# Fitting a nanobody to a strand and a charged helix of Csa3

How does a binder grip a surface where positive and negative charges sit close together? The target here is the Rossmann-like domain-containing CRISPR-associated protein Csa3, from Sulfolobaceae. Its site combines a helix bearing Arg43, Glu47 and Lys54 with a strand running from Tyr64 to Ala68, so a charge that suits one residue may repel its neighbor.

Target sequence: MKVLVLSLGFTVEYLVRIISTRGTSDVEKIIIFTSFGEDPLSRKRAEDTINYAKDYLSKAGLNYEIKALDISKSFLNVVLQIAETLKKYNEMEIYILGGMRLFALSLYYYGLVAKSLNKNVKVILYTEDMSLIGELPLTIPEKLKDEEIKILKVIENQKSLKDIAKSLNKSISTISKQMDSLEENKLVECQKIGNLKQCKITELGKILLQLEDKNV

Starting nanobody: QVQLVESGGGLVQAGDSLRVSCAGSGFSSTILEVGWFRQAPGKEREFVASILVVSDTHYADSVRGRFTISRDNAESMMYLQMNSLKPEDTAVYYCAASSSIPNDPEDPDAYAYWGQGTQVTVSS

The two are predicted to dock like this:
Amino acid sequence: MKVLVLSLGFTVEYLVRIISTRGTSDVEKIIIFTSFGEDPLSRKRAEDTINYAKDYLSKAGLNYEIKALDISKSFLNVVLQIAETLKKYNEMEIYILGGMRLFALSLYYYGLVAKSLNKNVKVILYTEDMSLIGELPLTIPEKLKDEEIKILKVIENQKSLKDIAKSLNKSISTISKQMDSLEENKLVECQKIGNLKQCKITELGKILLQLEDKNV
Amino acid sequence: QVQLVESGGGLVQAGDSLRVSCAGSGFSSTILEVGWFRQAPGKEREFVASILVVSDTHYADSVRGRFTISRDNAESMMYLQMNSLKPEDTAVYYCAASSSIPNDPEDPDAYAYWGQGTQVTVSS
């Protein structure tokens, strides 16, 4: 059973849309983070939105918790408040919606930390028009070894393990082991096309190559 | 940090009205739900009323129509107006607060902050 985690802005459309689109049959609880500013007008808007969200979730018969965060604190303190709320749950999907940058960054940073501690977490991003962007990466890739840089440079668009091994003058078994490591770290994607294992560099792999290959 | 202090308890006659108050430091920054609970001698602490933000209220059946909960965020104050008091309303009244909105506002475990209580005694 999973926990869904969202932040609540001035409207509930994102909440309703996520619930209706995703479904809740495998959901044990919906946790919604919110905050109040010092400005009376924005506080009133937040209060109205909280009341609407509570009414929607209650009428839908969903198990929920709406939690106010103290946003006058430091960024890491806000992340700590999120962590204290989520500490008892083991599986969660965190939905980052447009609007509040503090919540977006705090939830994503929490996701990074939770993933590094082997919690079962996904962070999912939607655009302002509710187009799904997808699952955000929660691993920070390690520095590339010199041999990994060479492999990534040789792949270009797509290349078989055999052709990569030939280009680098190495055995297929050596290249296969290095490619398994790169694929585990999501720097390449491989698939069998015919009898050959074909691999291509991922966007994450291209990012690391761009940053670490200073002599290209 | 939220700190809650009740006041306004006392001795009244059956049928009288009484207003208890709760002052809270830090009350307006993170508090979503405020509740009043009561505990009579030898009984478990029981739910009386709750208010979400400033307007969405919930009452125990035994007090519905007689008690009114309200909240003033600008003054960091919470109130319980108790009308038509009965001897069975005699108890220590506690205010409680939460930075969460629970599915069950009647559950004391849903509230993270508690006051020390104020005694209300209703004689017949």

Residues are numbered sequentially along each chain, without an antibody numbering scheme. The nanobody's CDR3 loop lies along the strand, CDR2 faces the helix, and CDR1 reaches both. Nothing here is measured in a lab: every structure and outcome comes from computational prediction. Each variant is compared with the parent sequence, the best design up to that point.

## 1. L32F and S100H

In CDR1, Leu32 packs against the target's Phe36, Ile66, Lys67 and Ala68. In CDR3, Ser100 hydrogen-bonds to target Glu65. The variant ranks lower, and its placement on the target becomes uncertain. Either larger side chain could be crowding the strand.

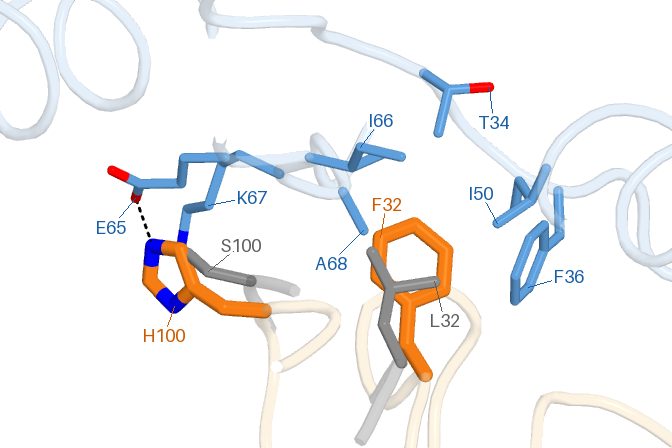
L32F and S100H near target Phe36 and Glu65 to Ala68, with old side chains gray, new ones orange and target residues blue. Each close-up shows one of several predicted models, with close polar atoms joined by dashes; the discussion ignores those that don't recur across predictions.

## 2. S100H

Now only Ser100, the partner of target Glu65, changes. The substitution is predicted to be neutral. Histidine gives up the hydrogen bond but rests against Glu65 and Lys67, and a few contacts appear elsewhere. This points to Phe32 as the likelier problem in the first variant. The parent keeps serine.

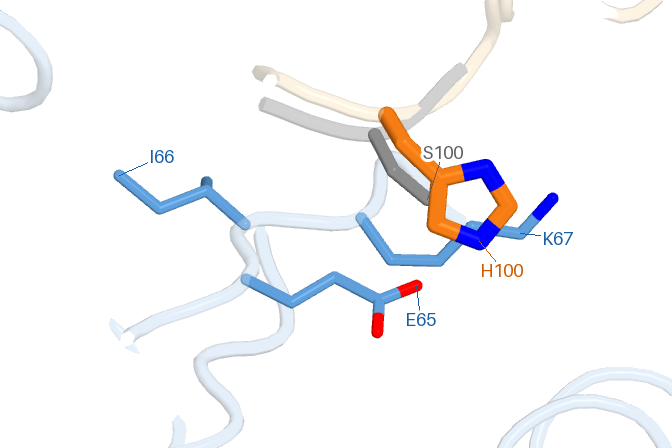
S100H beside target Glu65, Ile66 and Lys67.

## 3. S28N

Ser28 in CDR1 hydrogen-bonds to target Arg43 through its backbone. The ranking hardly moves with asparagine, which is not retained. The same bond forms, as is reasonable for a contact that uses no side-chain atoms.

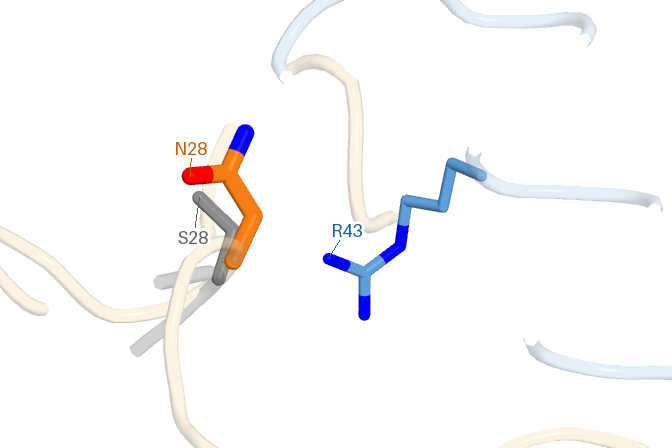
S28N beside target Arg43.

## 4. S29I and S100D

Ser29 in CDR1 only grazes target Phe36, while Ser100 bonds to Glu65. Together these substitutions are expected to hurt badly, and no reliable complex emerges. Aspartate would put a negative charge beside Glu65, a plausible source of repulsion, though the isoleucine may also contribute.

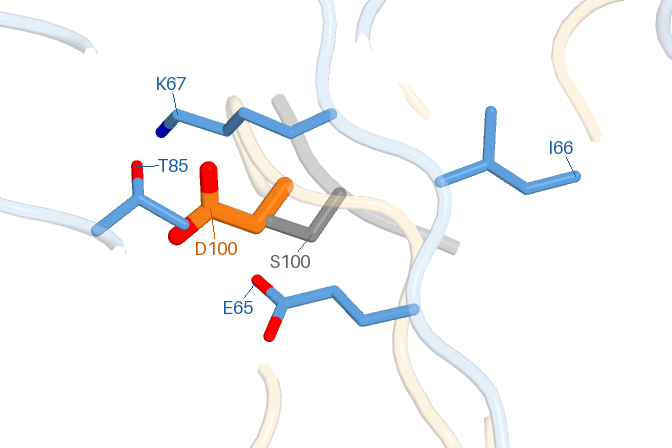
S100D overlaid on the parent's pose, near target Glu65, Ile66 and Lys67.

## 5. V54N and A110L

Val54 in CDR2 makes only glancing contact with target Glu47, and Ala110 in CDR3 has no consistent partner. The pair is predicted to strengthen binding and becomes the new parent sequence.

The binder's Asn54 hydrogen-bonds to and packs against target Asn51, while Ile101 loses its packing on target Ile66. An amide seems better suited than valine to this polar helix face. Leu110 still makes no steady contact, but an indirect contribution cannot be excluded.

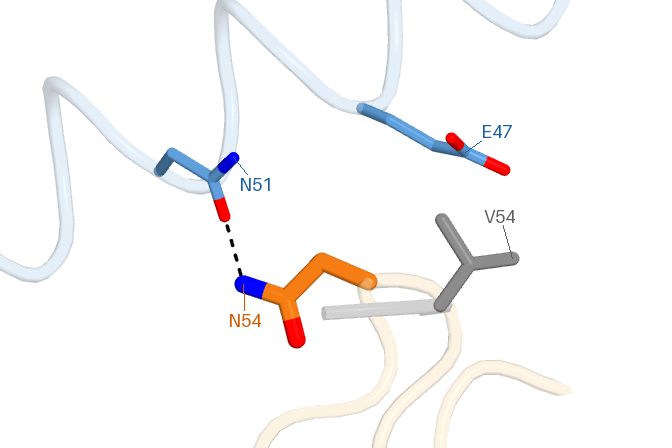
V54N beside target Glu47 and Asn51.

## 6. D56E

Asp56 in CDR2 forms a salt bridge with target Lys54. Lengthening it makes no appreciable difference to the ranking, so the parent stands. Glutamate keeps the bridge, suggesting that the flexible lysine can meet either acid, although the bond from binder Ser28 to Arg43 drops out.

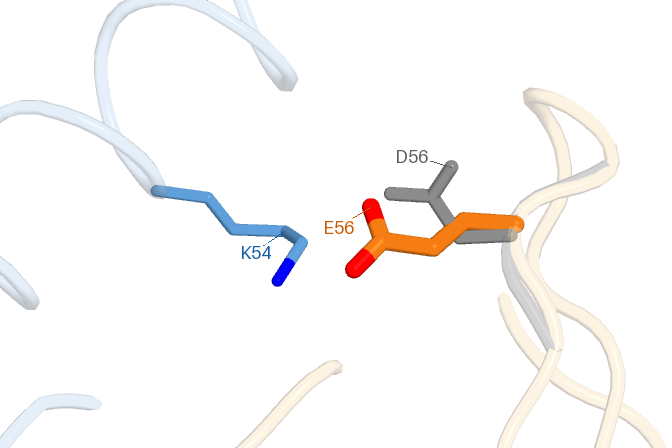
D56E beside target Lys54.

## 7. L32V and N103I

Leu32 sits against the target's Phe36, Ile66 and Ala68. Asn103 in CDR3 hydrogen-bonds to the backbone of target Leu62 and Tyr64 and packs against Asn63 and Tyr64. This variant ranks far lower, with no dependable binding geometry. Valine may be too short to fill leucine's place, and isoleucine has no amide to bond with. Either loss could be responsible.

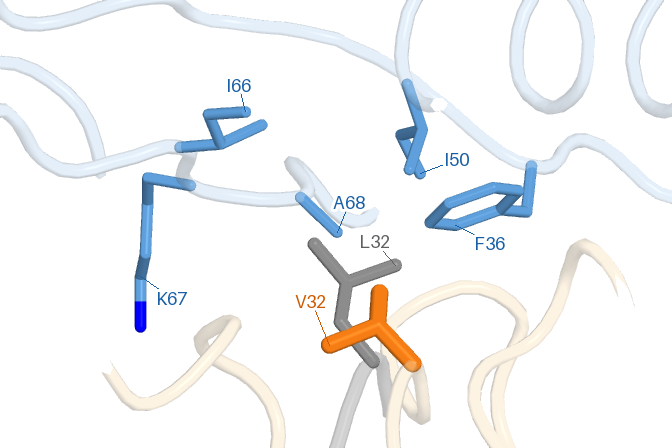
L32V near target Phe36, Ile50 and Ile66 to Ala68.

## 8. S99T

Ser99 in CDR3 hydrogen-bonds to and packs against target Lys67, and pairs backbone to backbone with Ala68. Threonine is predicted to be neutral and is not adopted here. It preserves the hydroxyl and all of these interactions, with only scattered contact changes in CDR1 and CDR2.

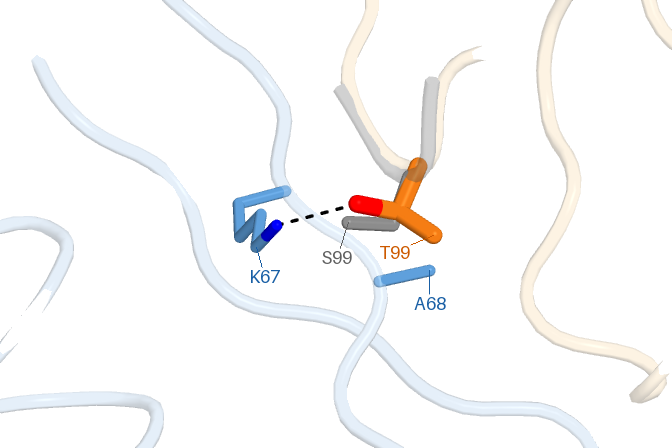
S99T beside target Lys67 and Ala68.

## 9. S28G and S99G

Both serines lose their side chains: Ser28, whose backbone meets target Arg43, and Ser99, which engages Lys67 and Ala68. The change is predicted to weaken binding. Both backbone bonds survive, but Gly99 no longer contacts Lys67. That loss is a likely cause, though two glycines may also loosen the loops.

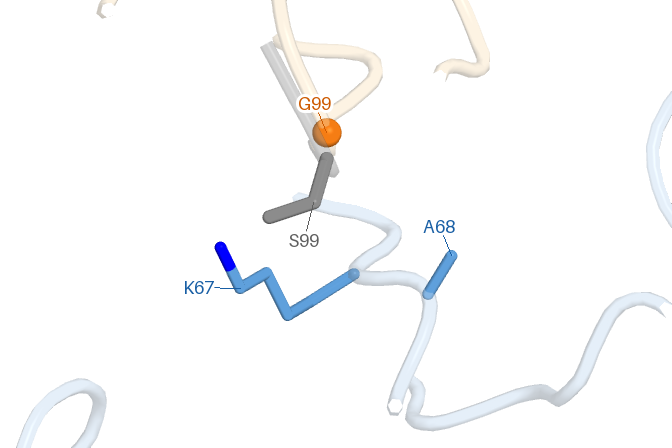
S99G beside target Lys67 and Ala68.

## 10. S55D

The binder's Ser55, in CDR2, has no regular contact with the target. The aspartate variant ranks level with the parent and is set aside. Its new charge finds no partner, so it presumably has little to add.

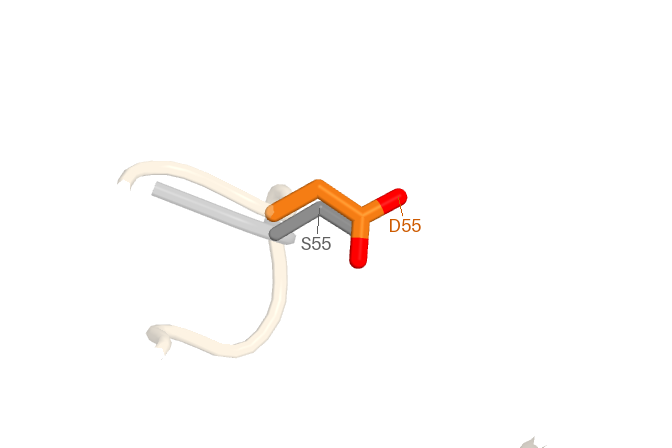
S55D, with no target residue close enough to draw.

## 11. N54R, D56L and S100D

Three polar contacts are involved: binder Asn54 with target Asn51, Asp56 with Lys54, and Ser100 with Glu65. The combination is predicted to be strongly deleterious, and the model cannot settle on a pose. Leucine cannot form the salt bridge, arginine brings positive charge near target Lys54, and aspartate again faces Glu65. Their separate costs are unknown.

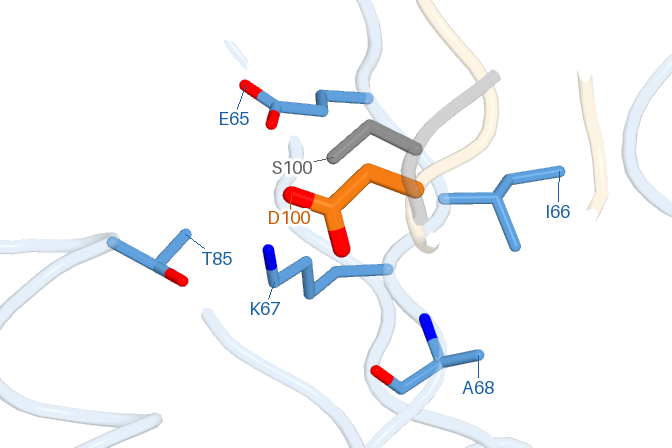
S100D overlaid on the parent's pose, near target Glu65 to Ala68.

## 12. S100R

Ser100, hydrogen-bonded to target Glu65, becomes a positively charged residue. The substitution is expected to hurt. Arginine does form a salt bridge with Glu65, while the bond from binder Ser28 to Arg43 disappears. Perhaps the exposed bridge does not repay the cost of ordering a long side chain near target Lys67. Pairing opposite charges does not guarantee a gain.

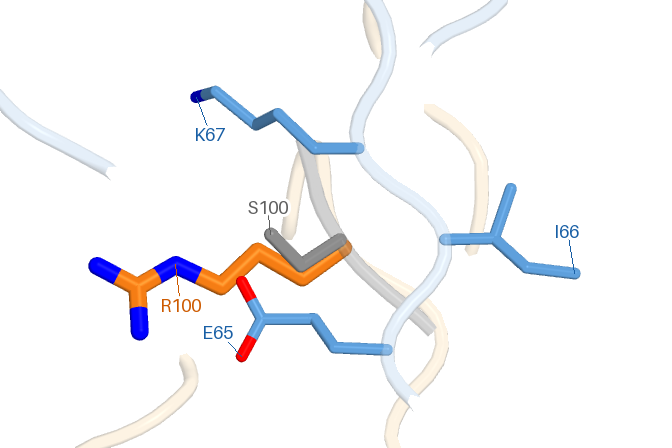
S100R beside target Glu65, Ile66 and Lys67.

## 13. S99H, S100A and N103P

These CDR3 residues all hold the strand: Ser99 at target Lys67 and Ala68, Ser100 at Glu65, and Asn103 at Leu62 to Tyr64. The variant falls far below the parent and has no trustworthy pose. Both hydroxyls are gone, and proline lacks asparagine's amide as well as a backbone NH. Several hydrogen bonds probably fail together.

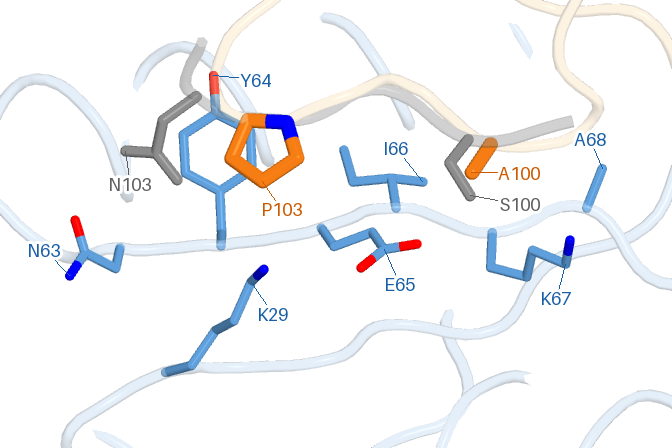
N103P and S100A overlaid on the parent's pose, near target Asn63 to Ala68.

## 14. D56E, S99T and P102T

Asp56 pairs with target Lys54, Ser99 holds Lys67 and Ala68, and Pro102 in CDR3 merely brushes Tyr64 and Glu65. This set is predicted to strengthen binding greatly, and all three substitutions enter the parent sequence.

Glu56 and Thr99 keep the existing contacts, while Thr102 packs against Glu65. Threonine favors extended backbones and may let the loop lie more comfortably along the strand. Since D56E and S99T are each neutral alone, P102T is the leading explanation, but it is never tested singly and may depend on the others.

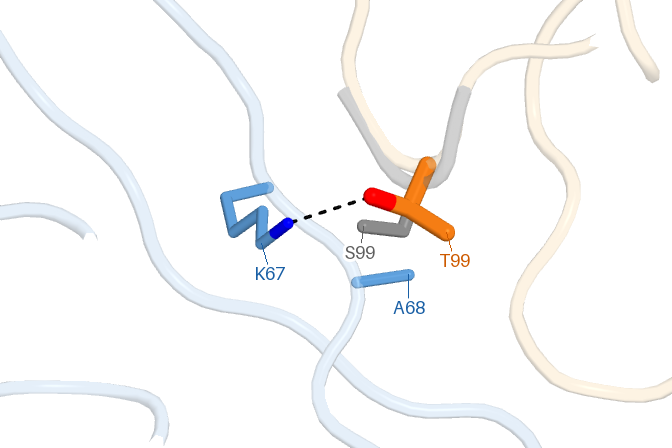
S99T beside target Lys67 and Ala68.

## 15. L52D

Leu52 in CDR2 packs against target Lys54. Aspartate is expected to help, and it is carried forward. It forms a salt bridge with the lysine, joining the one from Glu56. The binder's Asn54 also trades its hydrogen bond to Asn51 for bonds to target Lys54 and the backbone of Glu47. Surrounding the lysine's charge with polar partners appears to suit it better than hydrophobic contact.

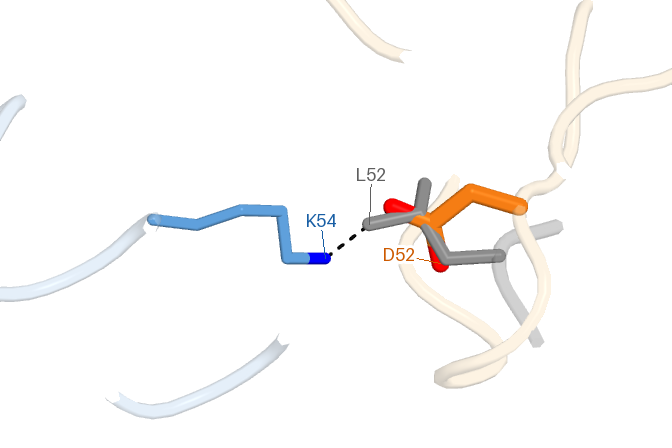
L52D beside target Lys54.

## 16. S29R

In this parent, Ser29 supplies the backbone hydrogen bond to target Arg43. The predicted effect of arginine is negligible, so serine stays. The backbone bond persists, and the new side chain leans on target Glu38 without forming a salt bridge, apparently adding little.

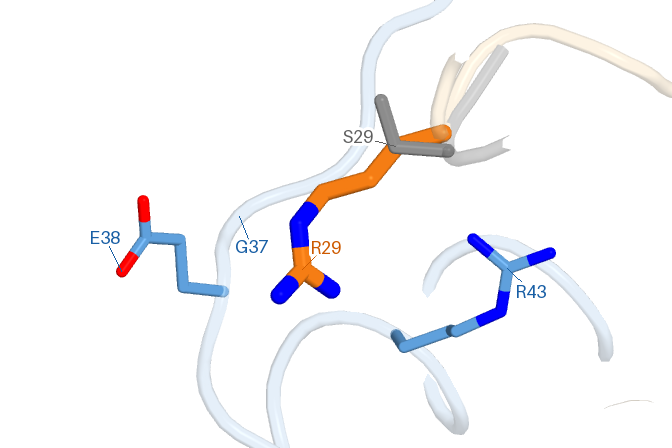
S29R near target Gly37, Glu38 and Arg43.

## 17. S100Q

Ser100 still hydrogen-bonds to target Glu65. With glutamine, the design ranks lower. The new residue packs against Glu65 and Lys67 but loses the bond. Histidine does the same without penalty in an earlier parent, so contacts alone do not explain the result. As with arginine, a long, flexible side chain may be the drawback.

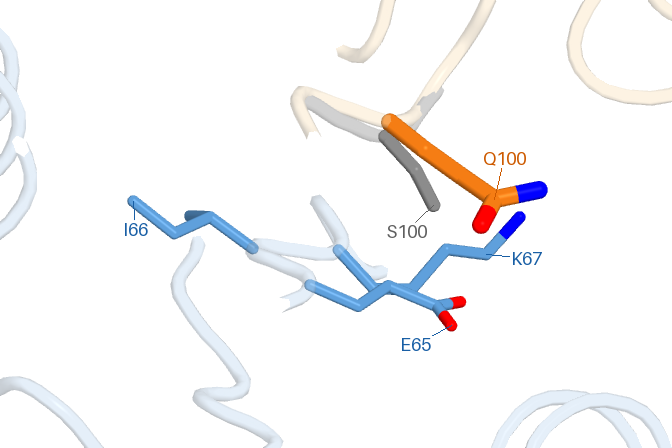
S100Q beside target Glu65, Ile66 and Lys67.

## 18. S29F, D52L and N54E

Ser29 bonds to target Arg43, Asp52 bridges to Lys54, and binder Asn54 contacts Glu47, Asn51 and Lys54. Replacing all three is predicted to be deleterious. Phe29 packs against the target's Phe36, Glu38, Asp70 and Ser72, and Glu54 forms a salt bridge with Arg43 while lying against the like-charged Glu47. Leu52 only skims the helix. Losing two partners of target Lys54 probably outweighs the new contacts, consistent with the earlier gain from L52D.

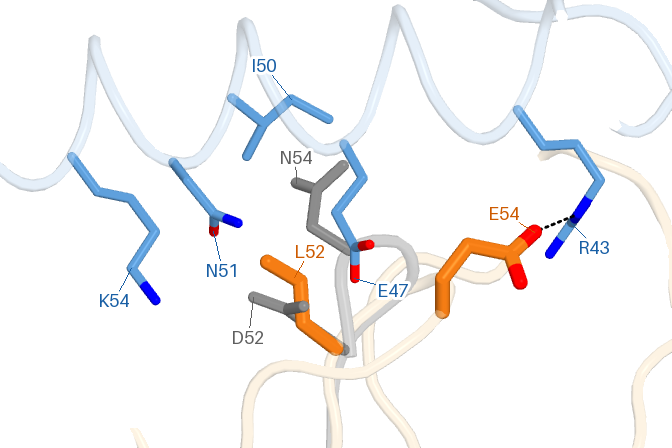
N54E and D52L near target Arg43, Glu47, Asn51 and Lys54, with the parent overlaid on the variant's pose.

## The resulting design

The best design is variant 15, which carries L52D, V54N, D56E, S99T, P102T and A110L. It ranks far above the starting nanobody, and its interface is predicted with confidence.

Final sequence: QVQLVESGGGLVQAGDSLRVSCAGSGFSSTILEVGWFRQAPGKEREFVASIDVNSETHYADSVRGRFTISRDNAESMMYLQMNSLKPEDTAVYYCAASTSITNDPEDPDLYAYWGQGTQVTVSS

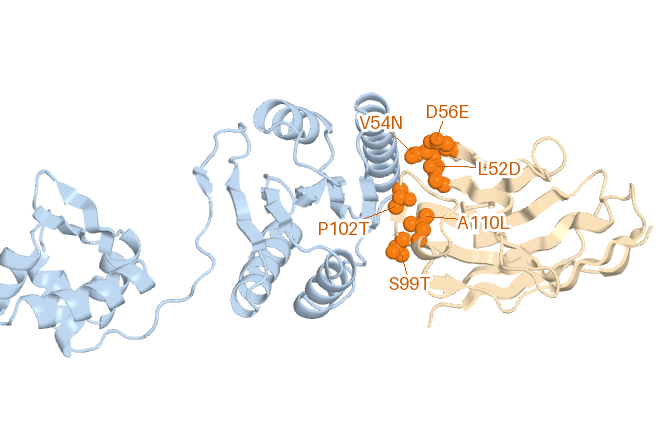
The final complex, with the target pale blue, the binder pale orange and side chains that differ from the start as orange spheres.

## What this target wants

On the helix, the predictions favor polar partners around target Lys54: aspartate at binder position 52, either acid at 56 and asparagine at 54.

Along the strand, they favor backbone pairing from binder positions 99 and 101, supported by compact polar side chains. That means serine or threonine at 99, serine at 100 (histidine is tolerated), probably threonine at 102, and asparagine at 103. In CDR1, Leu32 provides hydrophobic contact with the target's Phe36, Ile66 and Ala68, while the bond to Arg43 comes from the backbone and tolerates some side-chain variation.

The predictions argue against arginine or glutamine at 100. With less certainty, because these changes come only in combination, they also disfavor aspartate at 100, resizing Leu32, and removing the hydrogen-bonding side chains at 99 and 103.